Q: The target is the RNA polymerase subunit sigma-70 from Bacillota, possibly just one domain of it.

Target sequence: MNFLNDERTITAIKNRNEAAINEVITKYSKLLWAVAGAVLNNMGSTQDVEECVADTFIYLWEHPDKYDPQRGKLKTWLSIVARTQAVNRCREISKRNTISLENTDFIDQLGVVDNILEAETRKFLIAAVNALGEPDREILIRRYYYDQKPKEIALAMDMSVKQVDNRLYQTKLKLRESLSN

Starting minibinder, 65 residues: MSPEYQRILSLVRRIIRGEIDASFSGESKSEFDRRQLREHYRELSEDAKNYGVNFTLEDLISFDD

Modelled complex:
Amino acid sequence: MNFLNDERTITAIKNRNEAAINEVITKYSKLLWAVAGAVLNNMGSTQDVEECVADTFIYLWEHPDKYDPQRGKLKTWLSIVARTQAVNRCREISKRNTISLENTDFIDQLGVVDNILEAETRKFLIAAVNALGEPDREILIRRYYYDQKPKEIALAMDMSVKQVDNRLYQTKLKLRESLSN
Amino acid sequence: MSPEYQRILSLVRRIIRGEIDASFSGESKSEFDRRQLREHYRELSEDAKNYGVNFTLEDLISFDD
């Protein structure tokens, strides 16, 4: 019988009933906040998470026919859309990232060498990281700048955990070799 | 940005920041409460399979703090 309430809600939204969408927003904003926040996971700002949640409700408002009550509950479908919005936001943030990594613990966290590096060697490693091709650059930055665990990176980048782990390993080997000649 | 987007974003922000009571939703007022996600976890995981998405609890609540 829960599906009956979802069907009435979708019908009202198709008829442009603003009270229906407001009720959905009130019911599900906190759930979608938790879902999008798990994906973004310190990447971006609180405003980025809020916008992912809003984008999810806009998607429902503009495309109510995309929800199929026979496939599942509205809250589940909204959660999937919110995850997709958050994944896309993470990708956008990563592509726009032009931060200087010199002023962070990023290089130290890489663990490419066992000791404190000279300033010139740190600059060389940062340049090597920034010259990496995608997705390896994004994976490395997520892991060591944003402190995301491999499972979190896999979720965010739509990869398996094994793929993330393997790419991290191979990329660190490449960086170590560049320091050795 | 449409006026509808701005209105929706404003309402979302007020609910998330605790400026509006969301009590008629039947959920706890606790913001960022992982308990709410855990309460929905099994239902979300089973329903998401119908959309070809595999939710796990760790994937949904993995921000450690």
């Amino acid at each position: 019988m829960n599906f009956l309430n979802d069907e009435r809600t979708i019908t009202a939204i198709k008829n442009r009933n603003e009270a229906a969408i407001n009720e959905v927003i009130t019911k599900y904003s906190k759930l979608l906040w938790a879902v999008a926040g798990a994906v973004l996971n310190n990447m971006g700002s609180t405003q980025d998470v809020e916008e992912c949640v809003a984008d999810t409700f806009i998607y429902l408002w503009e495309h109510p026919d995309k929800y199929d009550p026979q496939r599942g509950k509205l809250k589940t479908w909204l959660s999937i859309v919110a995850r997709t919005q958050a994944v896309n936001r993470c990708r956008e943030i990563s592509k726009r990232n032009t931060i200087s990594l010199e002023n962070t613990d990023f290089i130290d966290q890489l663990g490419v060498v066992d000791n404190i590096l000279e300033a010139e060697t740190r600059k060389f490693l940062i340049a090597a990281v920034n010259a990496l091709g995608e997705p390896d650059r994004e994976i490395l930055i997520r892991r060591y700048y944003y402190d995301q665990k491999p499972k979190e990176i896999a979720l965010a980048m739509d990869m398996s955990v094994k793929q993330v782990d393997n790419r991290l390993y191979q990329t660190k080997l490449k960086l170590r070799e560049s320091l050795s000649n | 940005m449409s006026p509808e987007y701005q209105r929706i974003l404003s309402l979302v922000r007020r609910i998330i920041r605790g400026e509006i009571d969301a009590s008629f939703s039947g959920e706890s007022k606790s913001e960022f409460d992982r308990r709410q996600l855990r309460e929905h976890y099994r239902e979300l995981s089973e329903d998401a399979k119908n959309y070809g998405v595999n939710f796990t609890l760790e994937d949904l609540i993995s921000f450690d703090d």

Where does the binder sit?

A: On a mostly helical surface. Its first helix covers a hydrophobic patch including target I25, V53, A54, F57 and I58, bordered by acidic E50, E51 and D55. Its second helix and the following loop reach target W33 and the stretch from R71 to R83. All structures and binding effects here are inferred by computation rather than measured. Each step mutates the template, meaning the best binder so far.

Q: Are V to A at position 12 and R to D at position 17 likely to hurt the interaction?

A: Yes, binding is predicted to weaken, and no reliable pose emerges. In the template's first helix, V12 rests on target V53, A54 and F57, while R17 pairs with target E50. Alanine would fill less space and aspartate could repel E50, so either may be responsible.

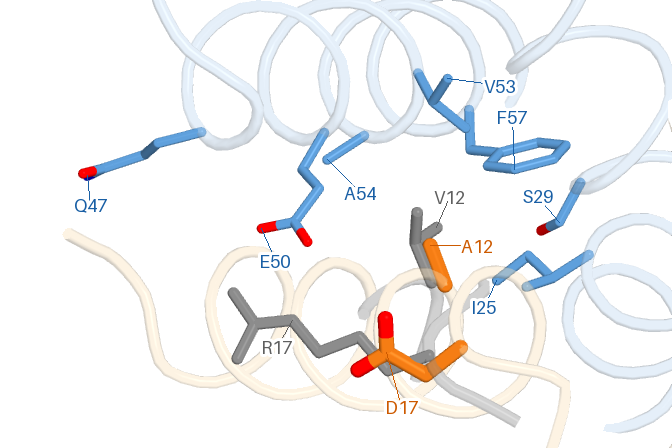
V to A at position 12 and R to D at position 17 near target E50, V53, A54 and F57, with old side chains gray, new ones orange and target residues blue. Here and below, any dashes link polar atoms that lie close in one sampled model; the description keeps to bonds found in a majority of the models.

Q: With F to L at position 63, is the binder expected to keep, gain or lose binding?

A: It is expected to keep it, and the template stays. Binder F63, in the final loop, touches target A38, whereas leucine finds no lasting partner. Elsewhere, binder E4 gains a hydrogen bond to target W61.

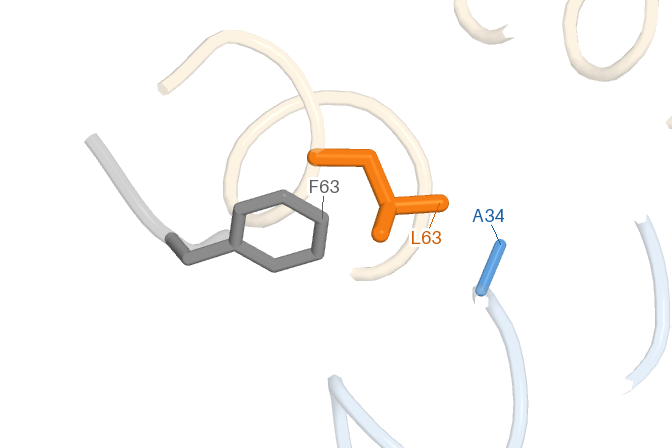
F to L at position 63 near target A34, with the old binder overlaid on the new pose.

Q: After R to N at position 13, S to E at position 25 and F to E at position 55, does it bind more or less avidly?

A: Less avidly, the prediction suggests, with the pose uncertain. Binder R13 forms salt bridges with target E50 and E51, binder F55 lies against target S79, I80 and R83, and binder S25 has no stable contact. Losing the positive charge or the aromatic ring could explain it.

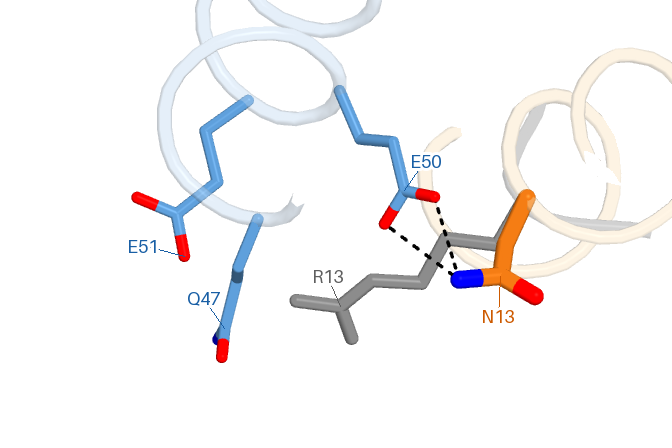
R to N at position 13 near target Q47, E50 and E51.

Q: Is L to K at position 9 likely to hurt?

A: No, predicted binding stays about the same, so the template is unchanged. Lysine still touches target A54 and turns the contact with target E51 into a salt bridge. That gain may be offset, since binder R13 loses its own bridge to E51 and its packing against target E50, and binder I8 leaves target A54.

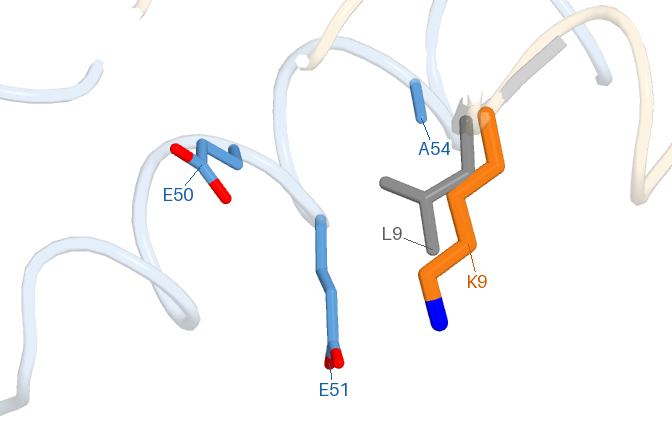
L to K at position 9 near target E50, E51 and A54.

Q: Should D to S at position 47 with Y to M at position 51 keep, gain or lose binding?

A: It is predicted to lose some, and the binder cannot be placed reliably. In its second helix, D47 hydrogen-bonds to target T76, and Y51 nestles among target R71, G72, W77 and I80. Serine may reach less well, or methionine may be a poor substitute for a flat ring.

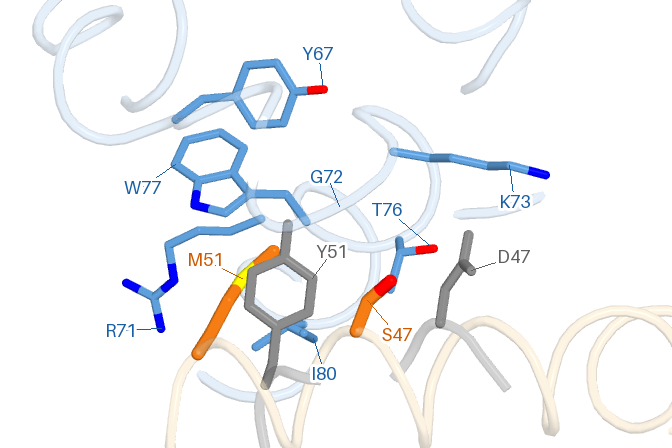
D to S at position 47 and Y to M at position 51 near target R71, T76, W77 and I80.

Q: After R to D at position 13 and A to Y at position 22, is binding more or less avid?

A: Less avid, by prediction, with no dependable pose. Aspartate puts a negative charge where binder R13 pairs with target E50 and E51, a plausible cost. Binder A22 only grazes target K30, but a bulky tyrosine there could also contribute.

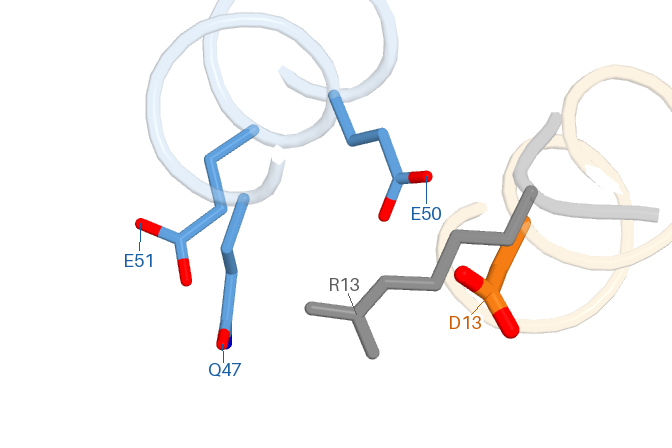
R to D at position 13 near target Q47, E50 and E51.

Q: Is D to R at position 33 likely to harm the interaction?

A: No, it is predicted to help greatly, and this becomes the template. Binder D33, in the second helix, has no consistent contact, whereas arginine lies across target W33, A34, G37 and A38. These residues are uncharged, so the benefit probably comes from a long side chain covering the surface left open by alanine and glycine.

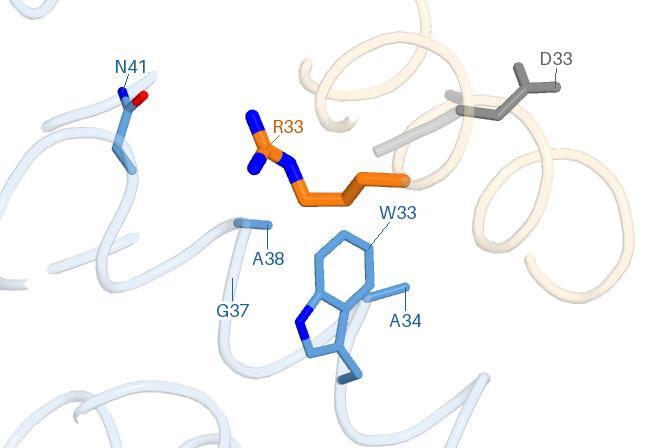
D to R at position 33 near target W33, A34, G37 and A38, with the old binder overlaid on the new pose.

Q: With L to F at position 44 and N to R at position 50, is binding kept, gained or lost?

A: Some is expected to be lost. Binder L44 touches target L31, K75 and T76, while phenylalanine touches T76 and S79. Arginine keeps the backbone hydrogen bond to target R71 and adds packing there. Binder Y51 loses its contacts with target G72 and T76, perhaps because added bulk disturbs how the helix sits.

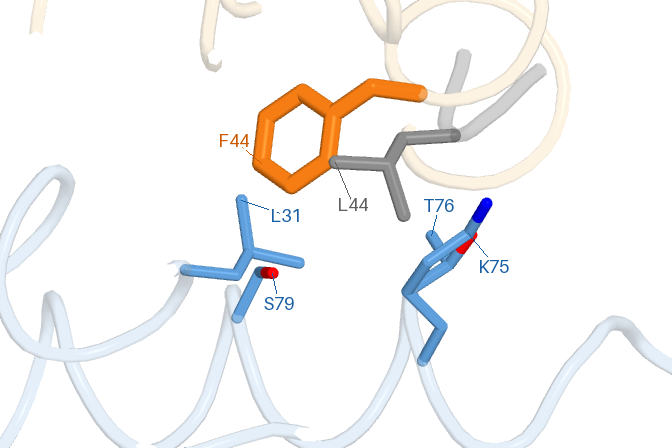
L to F at position 44 near target L31, K75, T76 and S79.

Q: After L to V at position 44, Y to F at position 51 and D to Q at position 65, does it bind more or less avidly?

A: More avidly, as modelled, and all three mutations enter the template. Binder V44 retains target K75 and T76 but gives up L31. Binder F51 lacks the hydrogen bond to the backbone of target G72, yet keeps the ring's packing and adds target Y67. Binder position 65 remains unengaged. A better fit around target T76 is plausible, though no single mutation can be credited.

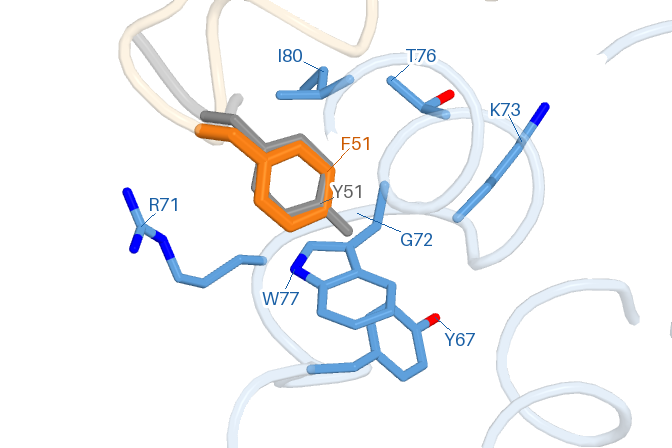
Y to F at position 51 near target Y67, G72, T76, W77 and I80.

Q: Is Q to V at position 36 likely to hurt?

A: No, it is predicted to help, and it is carried forward. Both side chains meet target K30 and A34, so the contacts alone do not explain the gain. Valine may better suit the alanine and the nonpolar stem of the lysine.

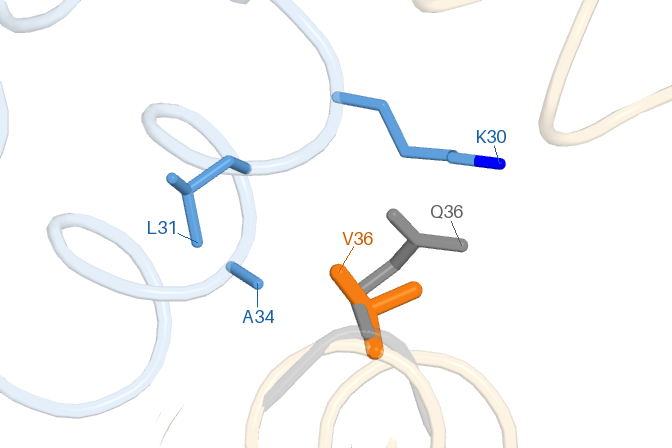
Q to V at position 36 near target K30, L31 and A34.

Q: Should D to I at position 47, L to M at position 60 and F to W at position 63 keep, gain or lose binding?

A: A large loss is predicted. Isoleucine cannot make binder D47's hydrogen bonds to target T76 and the K73 backbone, and meets target S79 instead. Binder M60 lets go of target V35, while binder W63 adds a hydrogen bond to target E152. The pose shifts, making some new contacts but costing the first helix others with target T26, S29 and K30. Losing the polar anchor may contribute.

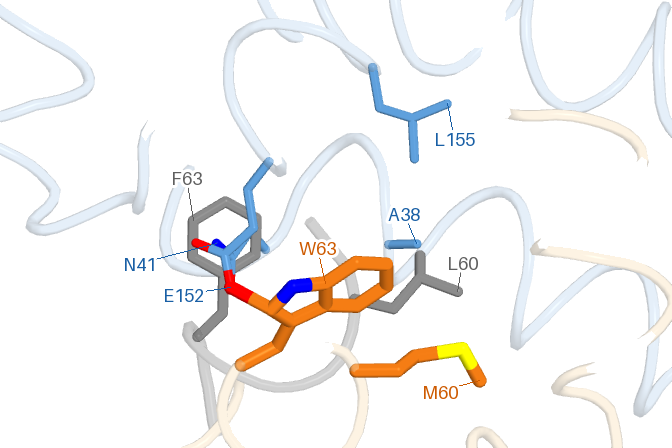
L to M at position 60 and F to W at position 63 near target A38, E152 and L155, with the old binder overlaid on the new pose.

Q: After I to E at position 61 and S to E at position 62, is binding more or less avid?

A: More avid, by prediction, and both join the template. Binder I61 has no stable contact, binder S62 only brushes target E152, and neither glutamate settles against the target. The contacts leave this gain unexplained.

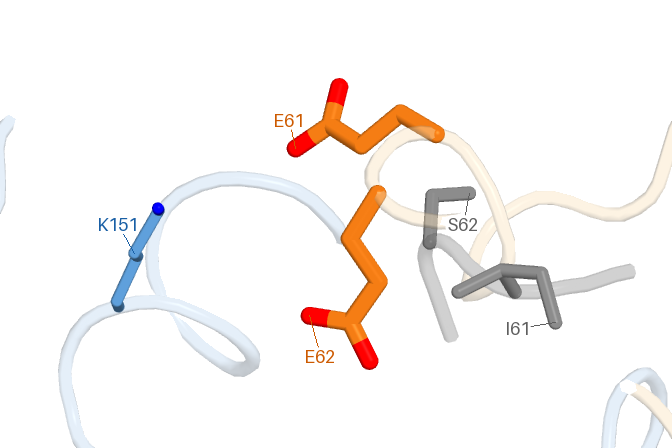
I to E at position 61 and S to E at position 62 near target K151, with the old binder overlaid on the new pose.

Q: Are Y to R at position 5, I to V at position 16 and F to L at position 55 likely to hurt?

A: Yes, predicted binding falls sharply. Binder R5 trades a hydrogen bond with target D55 for a salt bridge, but approaches the positive target R89. Binder V16 keeps target S29 and W33 but misses V53. Binder L55 retains target R83 while losing V35, S79 and I80. Reduced hydrophobic coverage is a plausible cause.

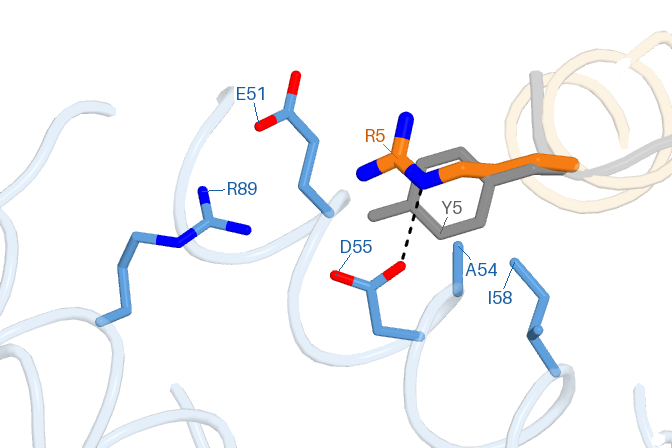
Y to R at position 5 near target D55, I58 and R89.

Q: Is E to N at position 43 expected to keep, gain or lose binding?

A: It is expected to lose a great deal. Binder E43 forms salt bridges with target K73 and K75, whereas the shorter, neutral asparagine merely skims target K75 and T76. Binder V44 also loses touch with K75. Since this mutation comes alone, it argues strongly for an acid facing those lysines.

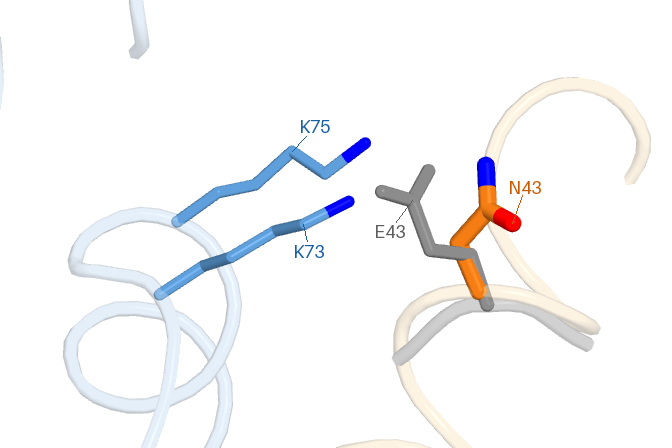
E to N at position 43 near target K73 and K75.

Q: After I to L at position 8, I to T at position 16 and I to Q at position 20, does it bind more or less avidly?

A: Far less avidly, as computed. Binder L8 loses target A54, binder T16 loses target V53, and binder Q20 still meets target W33. A new salt bridge from binder R7 to target E18 does not compensate. Together, the altered shapes and added polarity probably suit this nonpolar patch poorly.

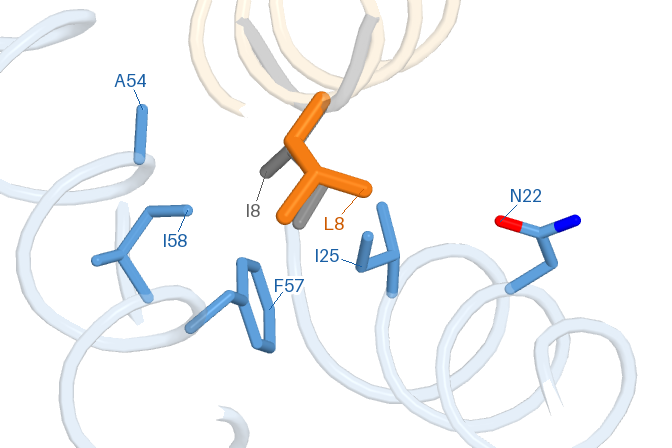
I to L at position 8 near target I25, A54 and I58.

Q: Are Y to K at position 5 and V to L at position 12 likely to hurt?

A: Yes, weaker binding is predicted. Lysine loses the hydrogen bond to target D55 and hardly reaches target I58 and E62. Leucine keeps target A54 but exchanges V53 and F57 for I58. Binder L9 and L11 lose target E51 and N22 respectively, suggesting a less snug first helix.

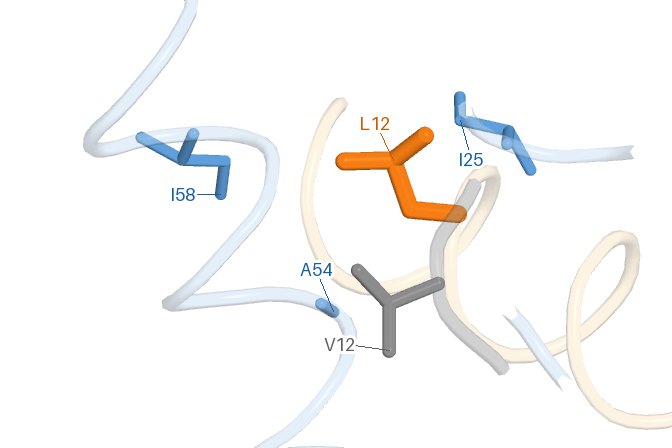
V to L at position 12 near target I25, A54 and I58, with the old binder overlaid on the new pose.

Q: With R to P at position 13, N to M at position 50 and N to F at position 54, is binding kept, gained or lost?

A: Much of it is predicted to be lost. Proline still touches target E50 but forms no salt bridge and may distort the helix. Binder M50 preserves the backbone hydrogen bond to target R71, while binder F54 loses the one to target R83. Binder L11 also parts from target N22, and binder V44 from target K75 and T76.

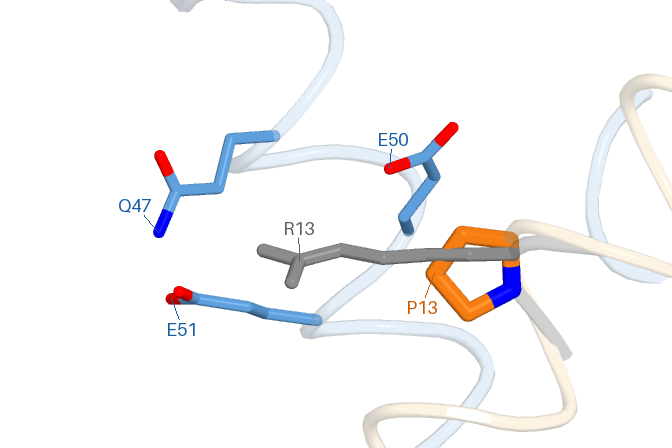
R to P at position 13 near target Q47, E50 and E51.

Q: Is Y to R at position 5, on its own, likely to hurt?

A: No, predicted binding is about the same, and the template keeps tyrosine. Arginine still rests on target I58, and its salt bridge to target D55 may be balanced by repulsion from target R89. This points to binder position 16, 55 or both in the earlier step that includes this mutation.

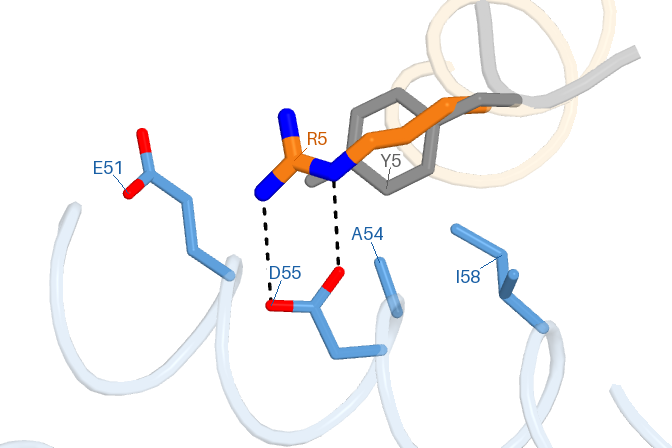
Y to R at position 5 near target E51, A54, D55 and I58.

Q: Which design comes out best overall?

A: The one carrying D to R at position 33, Q to V at position 36, L to V at position 44, Y to F at position 51, I to E at position 61, S to E at position 62 and D to Q at position 65. It is predicted to bind far better than the start, with a confidently modelled interface.

Final sequence: MSPEYQRILSLVRRIIRGEIDASFSGESKSEFRRRVLREHYREVSEDAKNFGVNFTLEDLEEFDQ

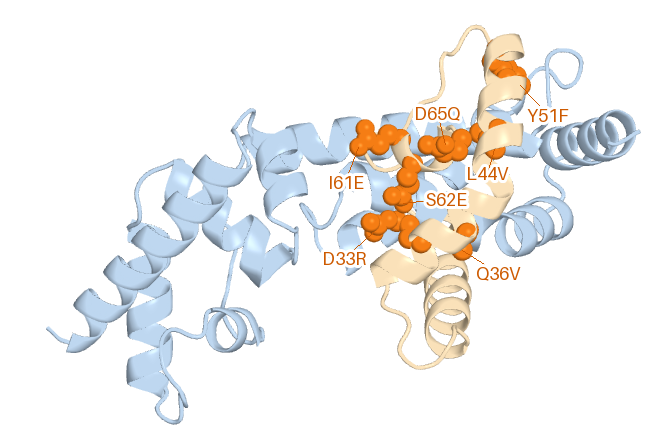
The final complex, with the target pale blue, the binder pale orange and side chains that differ from the start as orange spheres.

Q: What does this target want from a binder?

A: The predictions favor a first helix with branched hydrophobic residues, I8, V12 and I16, over the patch around target V53 and A54, plus R13 and R17 facing target E50. Binder position 5 accepts tyrosine or arginine, and position 9 leucine or lysine.

In the second helix, they favor a long R33 across target W33 to A38, compact valines at positions 36 and 44, acidic E43 between target K73 and K75, and D47 hydrogen-bonding to target T76. Aromatic rings at binder positions 51 and 55 cover the area around target I80, while glutamates at binder positions 61 and 62 are favored as a pair for unclear reasons.

The clearest thing to avoid is removing the charge at binder position 43. With less certainty, because those mutations come in groups, the predictions also disfavor replacing binder R13 or D47, resizing V12, shrinking I16, enlarging position 44 and removing either ring.